Nanobody mutations at the interface with an AsnC/Lrp ligand binding domain

Our target is the transcription regulator AsnC/Lrp ligand binding domain-containing protein from unclassified Candidatus Bathyarchaeota.

Target sequence: MVSIAYILINMDIGKGSVLTEALKEIPEIKELYNVYGIYDYVVRVEAETIDQLKYIIAKKIRPLNHIKSTLTMIAIE

Starting nanobody, numbered sequentially like the target: EVQLVESGGGLVQPGGSLRLSCAASGRMSSFYLMGWYRQAPGKGRELVAGILSPYNAKGYADSVKGRFTISRDNAKNTLYLQMNSLRPEDTAVYYCAFTEFIRRGGGVFSYTYWGQGTLVTVSS

The predicted pose of the binder on its target:
């Protein structure tokens, strides 16, 4: 069973390559979209449990440098 | 083109409740975000709550978690925002928005359709 989150990310201007490389280093990110529009990234995170999913988001993604804002959307049945 | 019509705004006392509605019409891709944004006077527009298709993944800004609930009626293609325990800082124009994600020319593009907004005022 897989727990899924999608995260909308906006970043600081001019820091896209640094943030992209940091996101690529996170193995729980299964899809990474560099998006043109009002959002800069949409990422799909997968984990075995919702607790692991929340841990990855809080400890591995949200603390990354150059993130201006995030919104986390969790798929719940 | 997607067209969006919001309703449900108004004046309410602190602690009160309102329910916003957004009727959507038109063609949409299979990968999109339905969202409620708000803009307070002198502030930028912020995403408050969203639902991402196709997984029906829901998310909320920290400032509204536990008080606001986003939902949709698939048969009517209508997005709702139930706002409870309203506070003066929730005062803003609320916008319904659809963002579709489109693969084009080797890249991923997003295009956002906006409603005209509905004013919510929370005041004694």
């Amino acid at each position: 069973m897989v727990s899924i989150a999608y995260i909308l990310i906006n970043m600081d201007i001019g820091k896209g390559s640094v943030l992209t490389e940091a996101l690529k280093e996170i193995p729980e990110i299964k899809e990474l979209y560099n998006v043109y529009g009002i959002y800069d990234y949409v990422v799909r995170v997968e984990a075995e449990t919702i607790d692991q999913l929340k841990y990855i988001i809080a400890k591995k993604i949200r603390p990354l440098n150059h993130i201006k804002s995030t919104l986390t959307m969790i798929a719940i049945e | 083109e997607v067209q969006l019509v919001e309703s449900g705004g108004g004046l309410v006392q602190p602690g009160g409740s309102l329910r916003l509605s957004c009727a959507a019409s038109g063609r949409m891709s299979s990968f999109y975000l339905m969202g409620w944004y708000r803009q307070a006077p002198g502030k930028g527009r912020e995403l408050v709550a969203g639902i991402l298709s196709p997984y029906n993944a829901k998310g909320y800004a920290d400032s509204v978690k536990g008080r606001f609930t986003i939902s949709r009626d698939n048969a009517k293609n209508t997005l709702y925002l139930q706002m409870n325990s309203l506070r003066p800082e929730d005062t803003a124009v609320y916008y319904c928005a659809f963002t579709e994600f489109i693969r084009r020319g080797g890249g991923v593009f997003s295009y956002t359709y906006w409603g005209q907004g509905t004013l919510v005022t929370v005041s004694s």

Every structure and every effect on binding here comes from computational prediction, not from a laboratory test.

Round 1. Carrying Y55S and T99K, the binder is predicted to bind far worse than the reference, our starting design. Its Y55, in CDR2, rests against target Y6 and hydrogen-bonds to target R44, while its T99, in CDR3, only grazes target I38 and Y39. The variant cannot be placed reliably, so we cannot tell whether losing the ring or adding a long, charged lysine matters more.

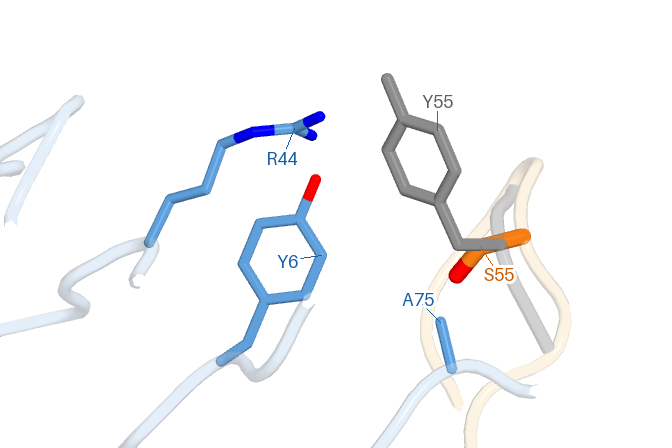
Y55S near target Y6, R44 and A75, with the old side chain in gray, the new one in orange and target residues in blue. Each close-up shows one of several predicted models, with close polar atoms joined by dashes; the description keeps to bonds found in a majority of the models.

Round 2. Bottom line on G59P and F109P: much poorer predicted binding, with no dependable placement. Binder G59 in CDR2 skims target L71, T72 and M73, and binder F109 in CDR3 lies against target Y36. Proline restricts the backbone, which could distort either loop.

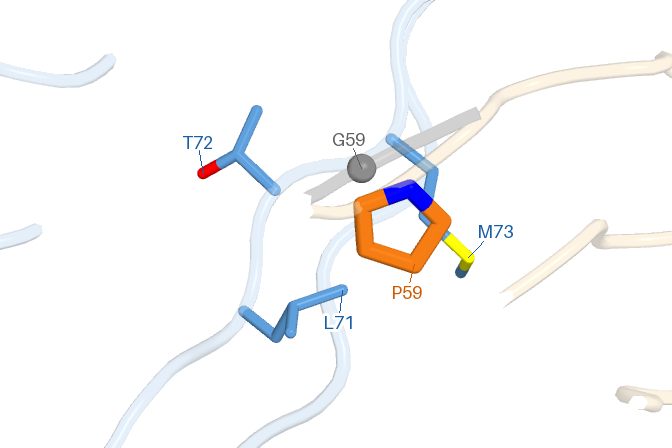
G59P beside target L71, T72 and M73, with the variant laid onto the reference's pose.

Round 3. With A57V applied, modelled binding is reduced. Valine touches the same target residues from CDR2 as alanine does: M73, I74 and A75. The contacts don't explain the drop, though a branched side chain may sit less comfortably here.

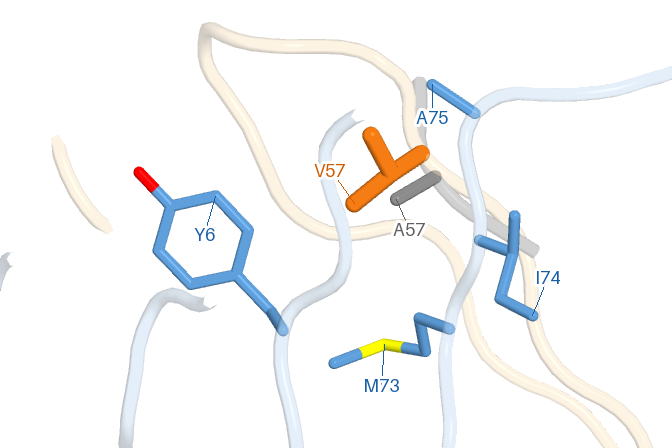
A57V among target Y6, M73, I74 and A75.

Round 4. The predicted outcome of L33F and V108G is a large loss of binding. In the reference, CDR1's L33 nestles against target L8, Y39 and M73. CDR3's V108 meets target Y33 and V35 and pairs its backbone with target Y36. No convincing complex emerges, perhaps because phenylalanine crowds the first site, or because glycine strips the second of its side chain.

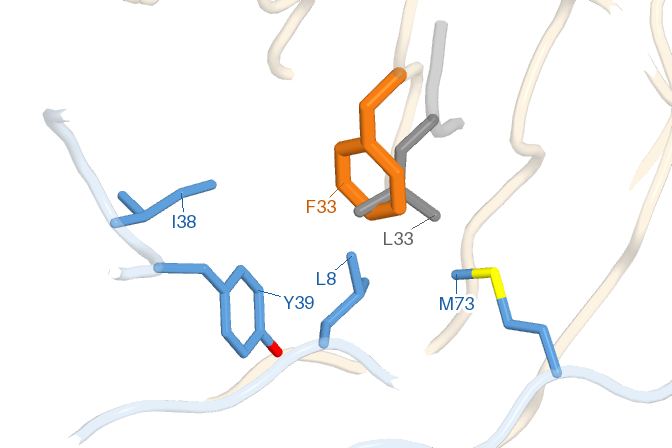
L33F among target L8, I38, Y39 and M73.

Round 5. Carrying Y55Q and K58I, both in CDR2, the binder is expected to bind better, and it becomes the reference. Glutamine gives up the hydrogen bond to target R44, but forms one with target Y6 and stays against that ring. Isoleucine keeps lysine's backbone hydrogen bond to target I74, and its branched shape may favor this strand-like pairing. Framework L47 loses touch with target Y39. We cannot credit either mutation alone.

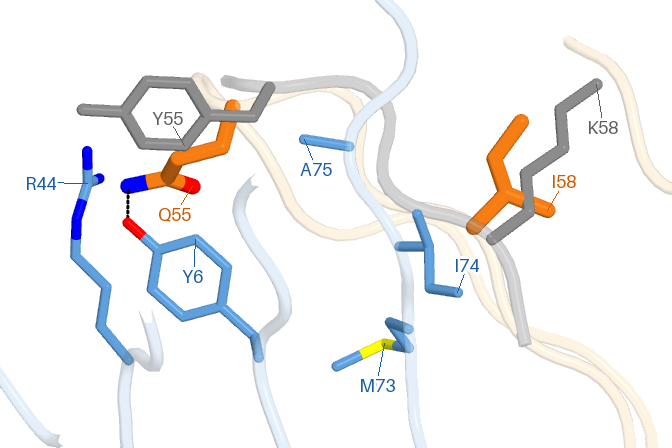
Y55Q and K58I alongside target Y6, R44, M73, I74 and A75.

Round 6. Bottom line on A57Y and F101Y: a steep fall in predicted binding. Binder Y57 reaches beyond target M73 and A75 to I4, Y6 and I74, while CDR3's Y101 keeps phenylalanine's partners, target V35 and V42. Despite some new contacts elsewhere, binder L33 and framework Y37 lose their contact and hydrogen bond with target Y39, and binder Q55 loses its hydrogen bond to target Y6. Either mutation could be shifting the fit.

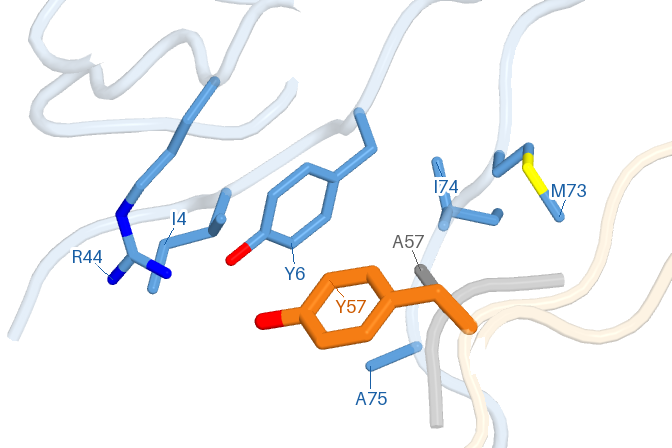
A57Y among target I4, Y6, R44, M73, I74 and A75.

Round 7. With P54L applied, computed binding is enhanced, and we carry it forward. The CDR2 proline makes no lasting contact with the target, whereas leucine settles against target Y6. Covering that ring with a nonpolar side chain plausibly outweighs the hydrogen bond that binder Q55 loses to it. Freeing the backbone may also help.

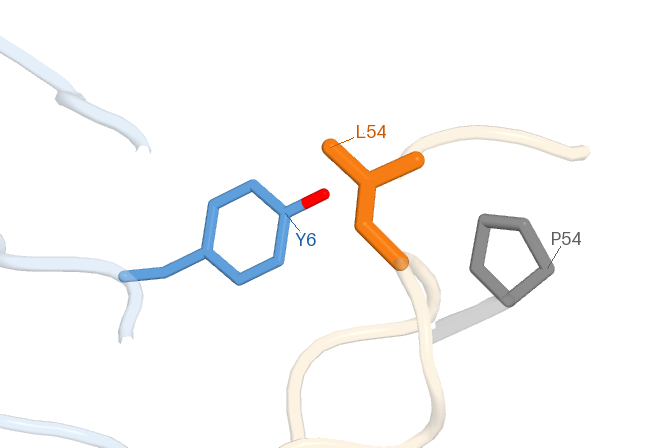
P54L next to target Y6.

Round 8. The outcome of G50I and F109L is a severe predicted loss of binding, with no trustworthy complex to inspect. CDR2's G50 only brushes target M73, and isoleucine may not fit there. Leucine at binder position 109 removes the aromatic ring that meets target Y36. The two effects cannot be separated.

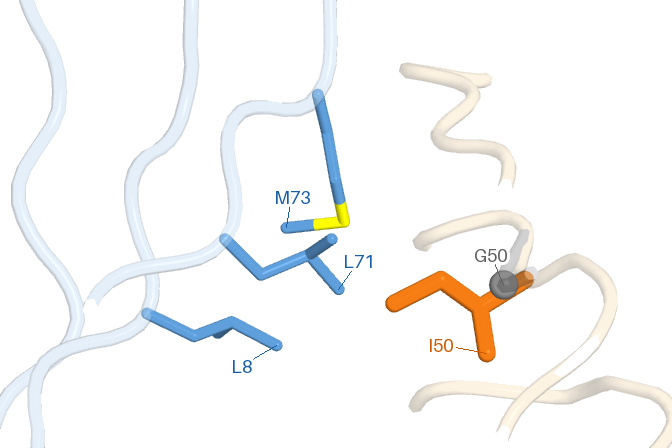
G50I near target L8, L71 and M73.

Round 9. Carrying G59L and T112V, the binder is predicted to bind far worse and finds no reliable position. Its G59 lightly touches target L71 to M73, and CDR3's T112 lightly touches target I38. Both replacements for G59 so far accompany a large loss, hinting at little room there, but each comes with a second mutation.

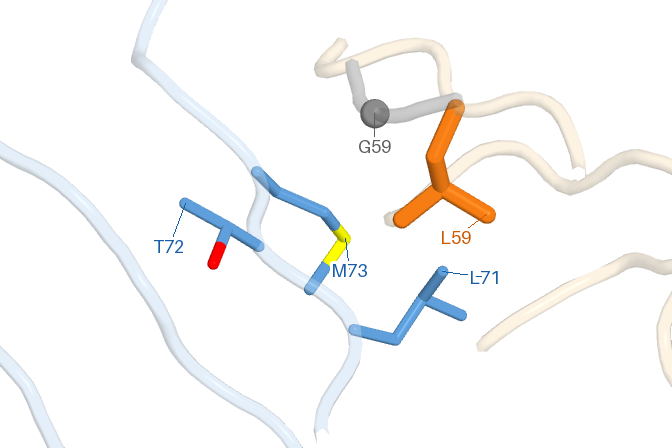
G59L beside target L71, T72 and M73.

Round 10. Bottom line on F101Y by itself: much weaker predicted binding. The ring still meets target V35 and V42, but now brings a hydroxyl to a nonpolar patch. Binder L33 shifts from target Y39 to M73, and binder Y37 loses its hydrogen bond to Y39, although binder L47 regains contact there. Accommodating the hydroxyl seems to disturb the neighborhood. This mutation could account for round 6 without any help from A57Y.

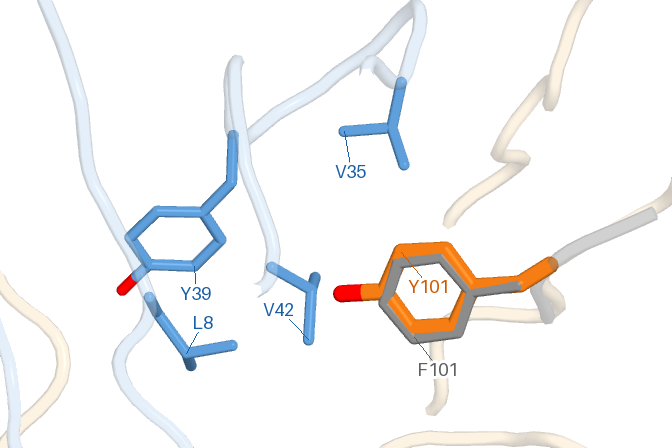
F101Y among target L8, V35, Y39 and V42.

Round 11. With Q55E and I58R applied, modelled binding is roughly maintained, and the reference stays. Glutamate keeps glutamine's contacts with target I4, Y6 and A75 and adds a salt bridge to target R44. Arginine preserves the backbone bond to target I74. Perhaps the salt bridge only repays the cost of shedding water, or the two mutations offset each other.

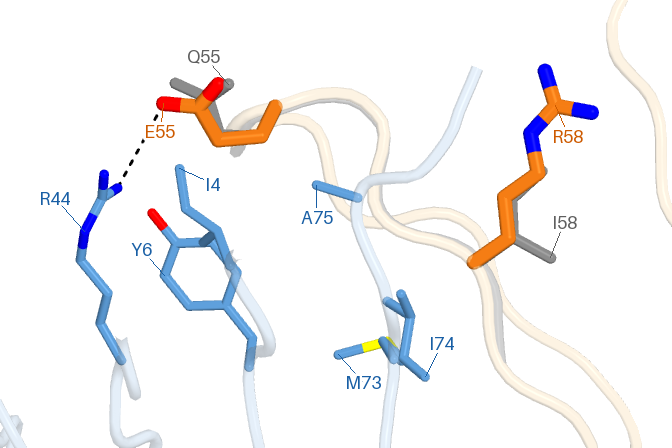
Q55E and I58R alongside target I4, Y6, R44, M73, I74 and A75.

Round 12. The computed outcome of I58W is a large loss of binding. Tryptophan retains the backbone bond to target I74 and adds contact with target I76, while binder L33 picks up target M73. These contacts don't explain the loss, though the bulky ring may fit awkwardly where lysine, isoleucine and arginine are accommodated.

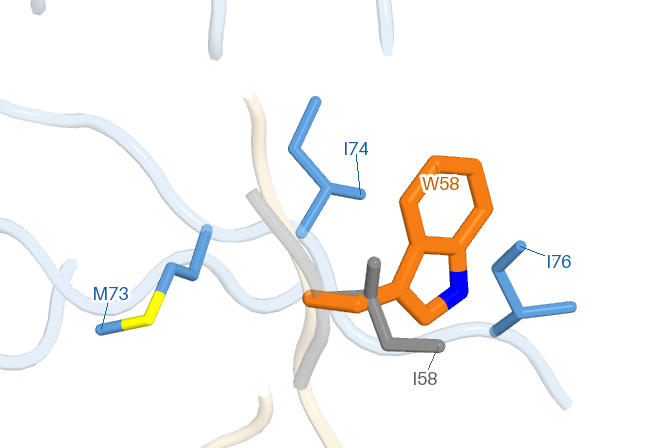
I58W near target M73, I74 and I76.

Round 13. Carrying L52D, the binder is expected to bind far worse. This CDR2 leucine spans target Y6 and M73, but aspartate reaches only Y6. Binder L54 and Q55 come away from Y6, and binder L33 from target Y39, despite new contacts made by binder F31, L33 and Y37. Putting a charge on this largely nonpolar surface is the likely cost.

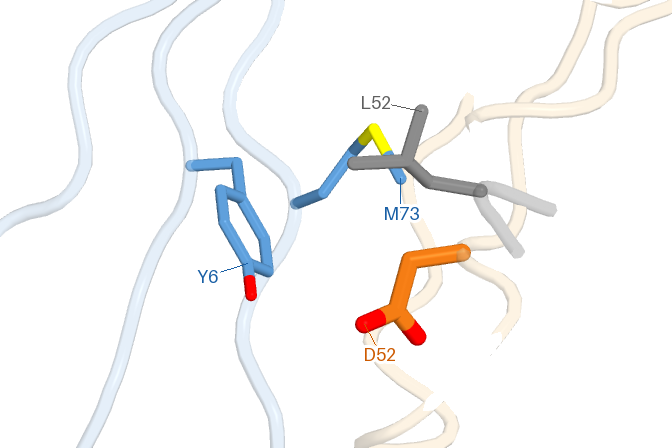
L52D beside target Y6 and M73.

Round 14. Bottom line on L52P and R103G: sharply poorer predicted binding, and no credible placement. Proline replaces the leucine spanning target Y6 and M73, and glycine removes the CDR3 arginine that hydrogen-bonds to target Y33. This fits a need for leucine at binder position 52, but either mutation may contribute.

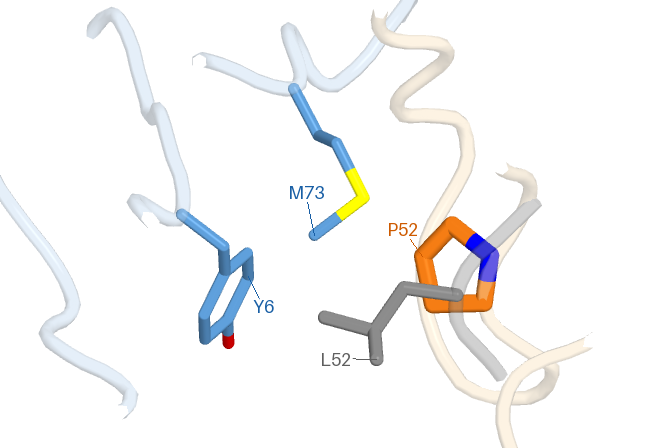
L52P beside target Y6 and M73, with the variant laid onto the reference's pose.

Round 15. With S29G and F109Y applied, predicted binding improves, giving us a new reference. Position 29 in CDR1 has no persistent target contact before or after, and binder Y109 lies against target Y36 just as phenylalanine does. The aromatic pairing survives, but the contacts don't tell us why the design gains or which mutation is responsible.

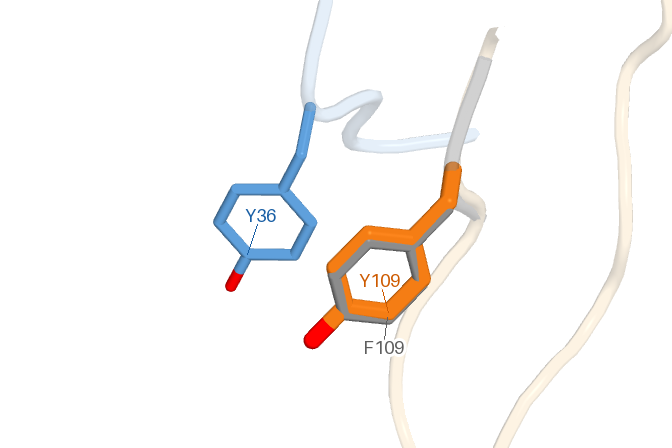
F109Y against target Y36.

Round 16. The outcome of F101Y on this new reference is again a large predicted loss. The ring stays on target V35 and V42, and binder L47 and W114 gain contacts with target Y39 and I38, respectively. Once more, binder L33 and Y37 lose their interactions with Y39, strengthening the inference that the hydroxyl unsettles this region.

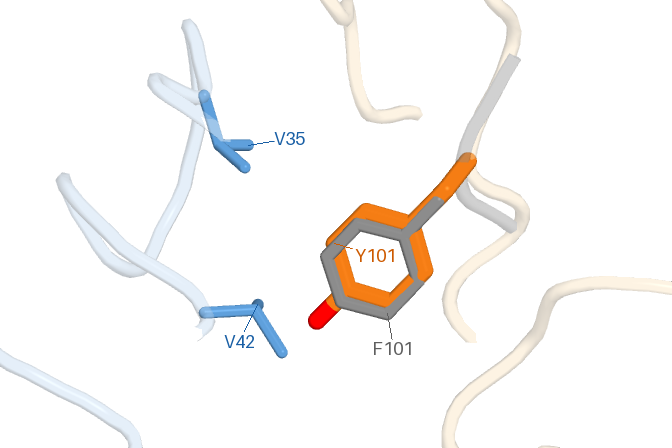
F101Y against target V35 and V42.

Round 17. Carrying L54P and G59P, the binder is predicted to bind far worse, with no well-defined complex. The first mutation removes the leucine that meets target Y6, and the second stiffens the backbone beside target L71 to M73. Earlier designs dock with P54, so suspicion falls mainly on G59P, although it is never tested alone.

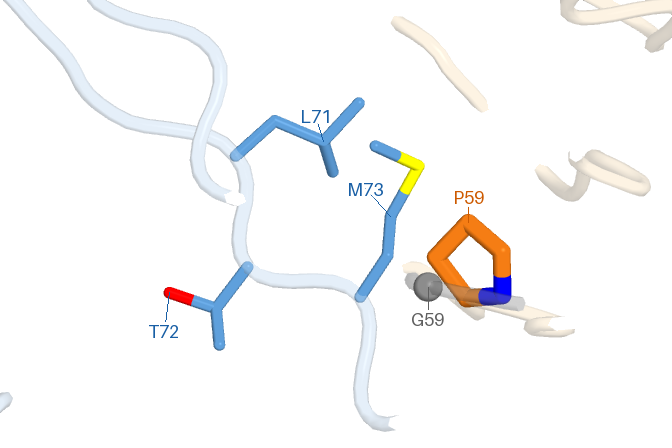
G59P beside target L71, T72 and M73.

Our best design is the reference from round 15, carrying S29G, P54L, Y55Q, K58I and F109Y. Its interface is modelled with confidence, and its predicted binding is far better than at the start.

Final sequence: EVQLVESGGGLVQPGGSLRLSCAASGRMGSFYLMGWYRQAPGKGRELVAGILSLQNAIGYADSVKGRFTISRDNAKNTLYLQMNSLRPEDTAVYYCAFTEFIRRGGGVYSYTYWGQGTLVTVSS

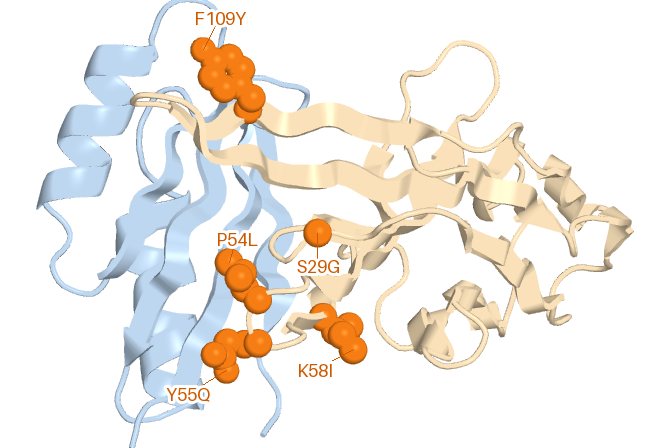
The final complex, with the target in pale blue, the binder in pale orange and side chains that differ from the start as orange spheres.

So what does this target want? The predictions favor nonpolar cover for target Y6 and M73, with leucines at binder positions 52 and 54 and a small alanine at 57. Binder position 55 accommodates glutamine or glutamate, and a bond to target R44 appears optional. Position 58 pairs its backbone with target I74, taking isoleucine or arginine but faring badly with tryptophan.

In CDR3, they favor phenylalanine at 101 against target V35 and V42, and probably an aromatic ring at 109 against target Y36. Binder V108 and S110 hold Y36 through backbone hydrogen bonds, binder R103 bonds to target Y33, and binder L33 and Y37 engage target Y39. These look worth preserving, though none is tested alone.

The predictions argue against a hydroxyl on the ring at 101, aspartate at 52 and extra bulk at 57. More tentatively, they discourage replacing the glycines at 50 and 59 or putting proline at 52 or 109. Extra contacts alone do not promise better predicted binding, especially when those with target Y39 are lost.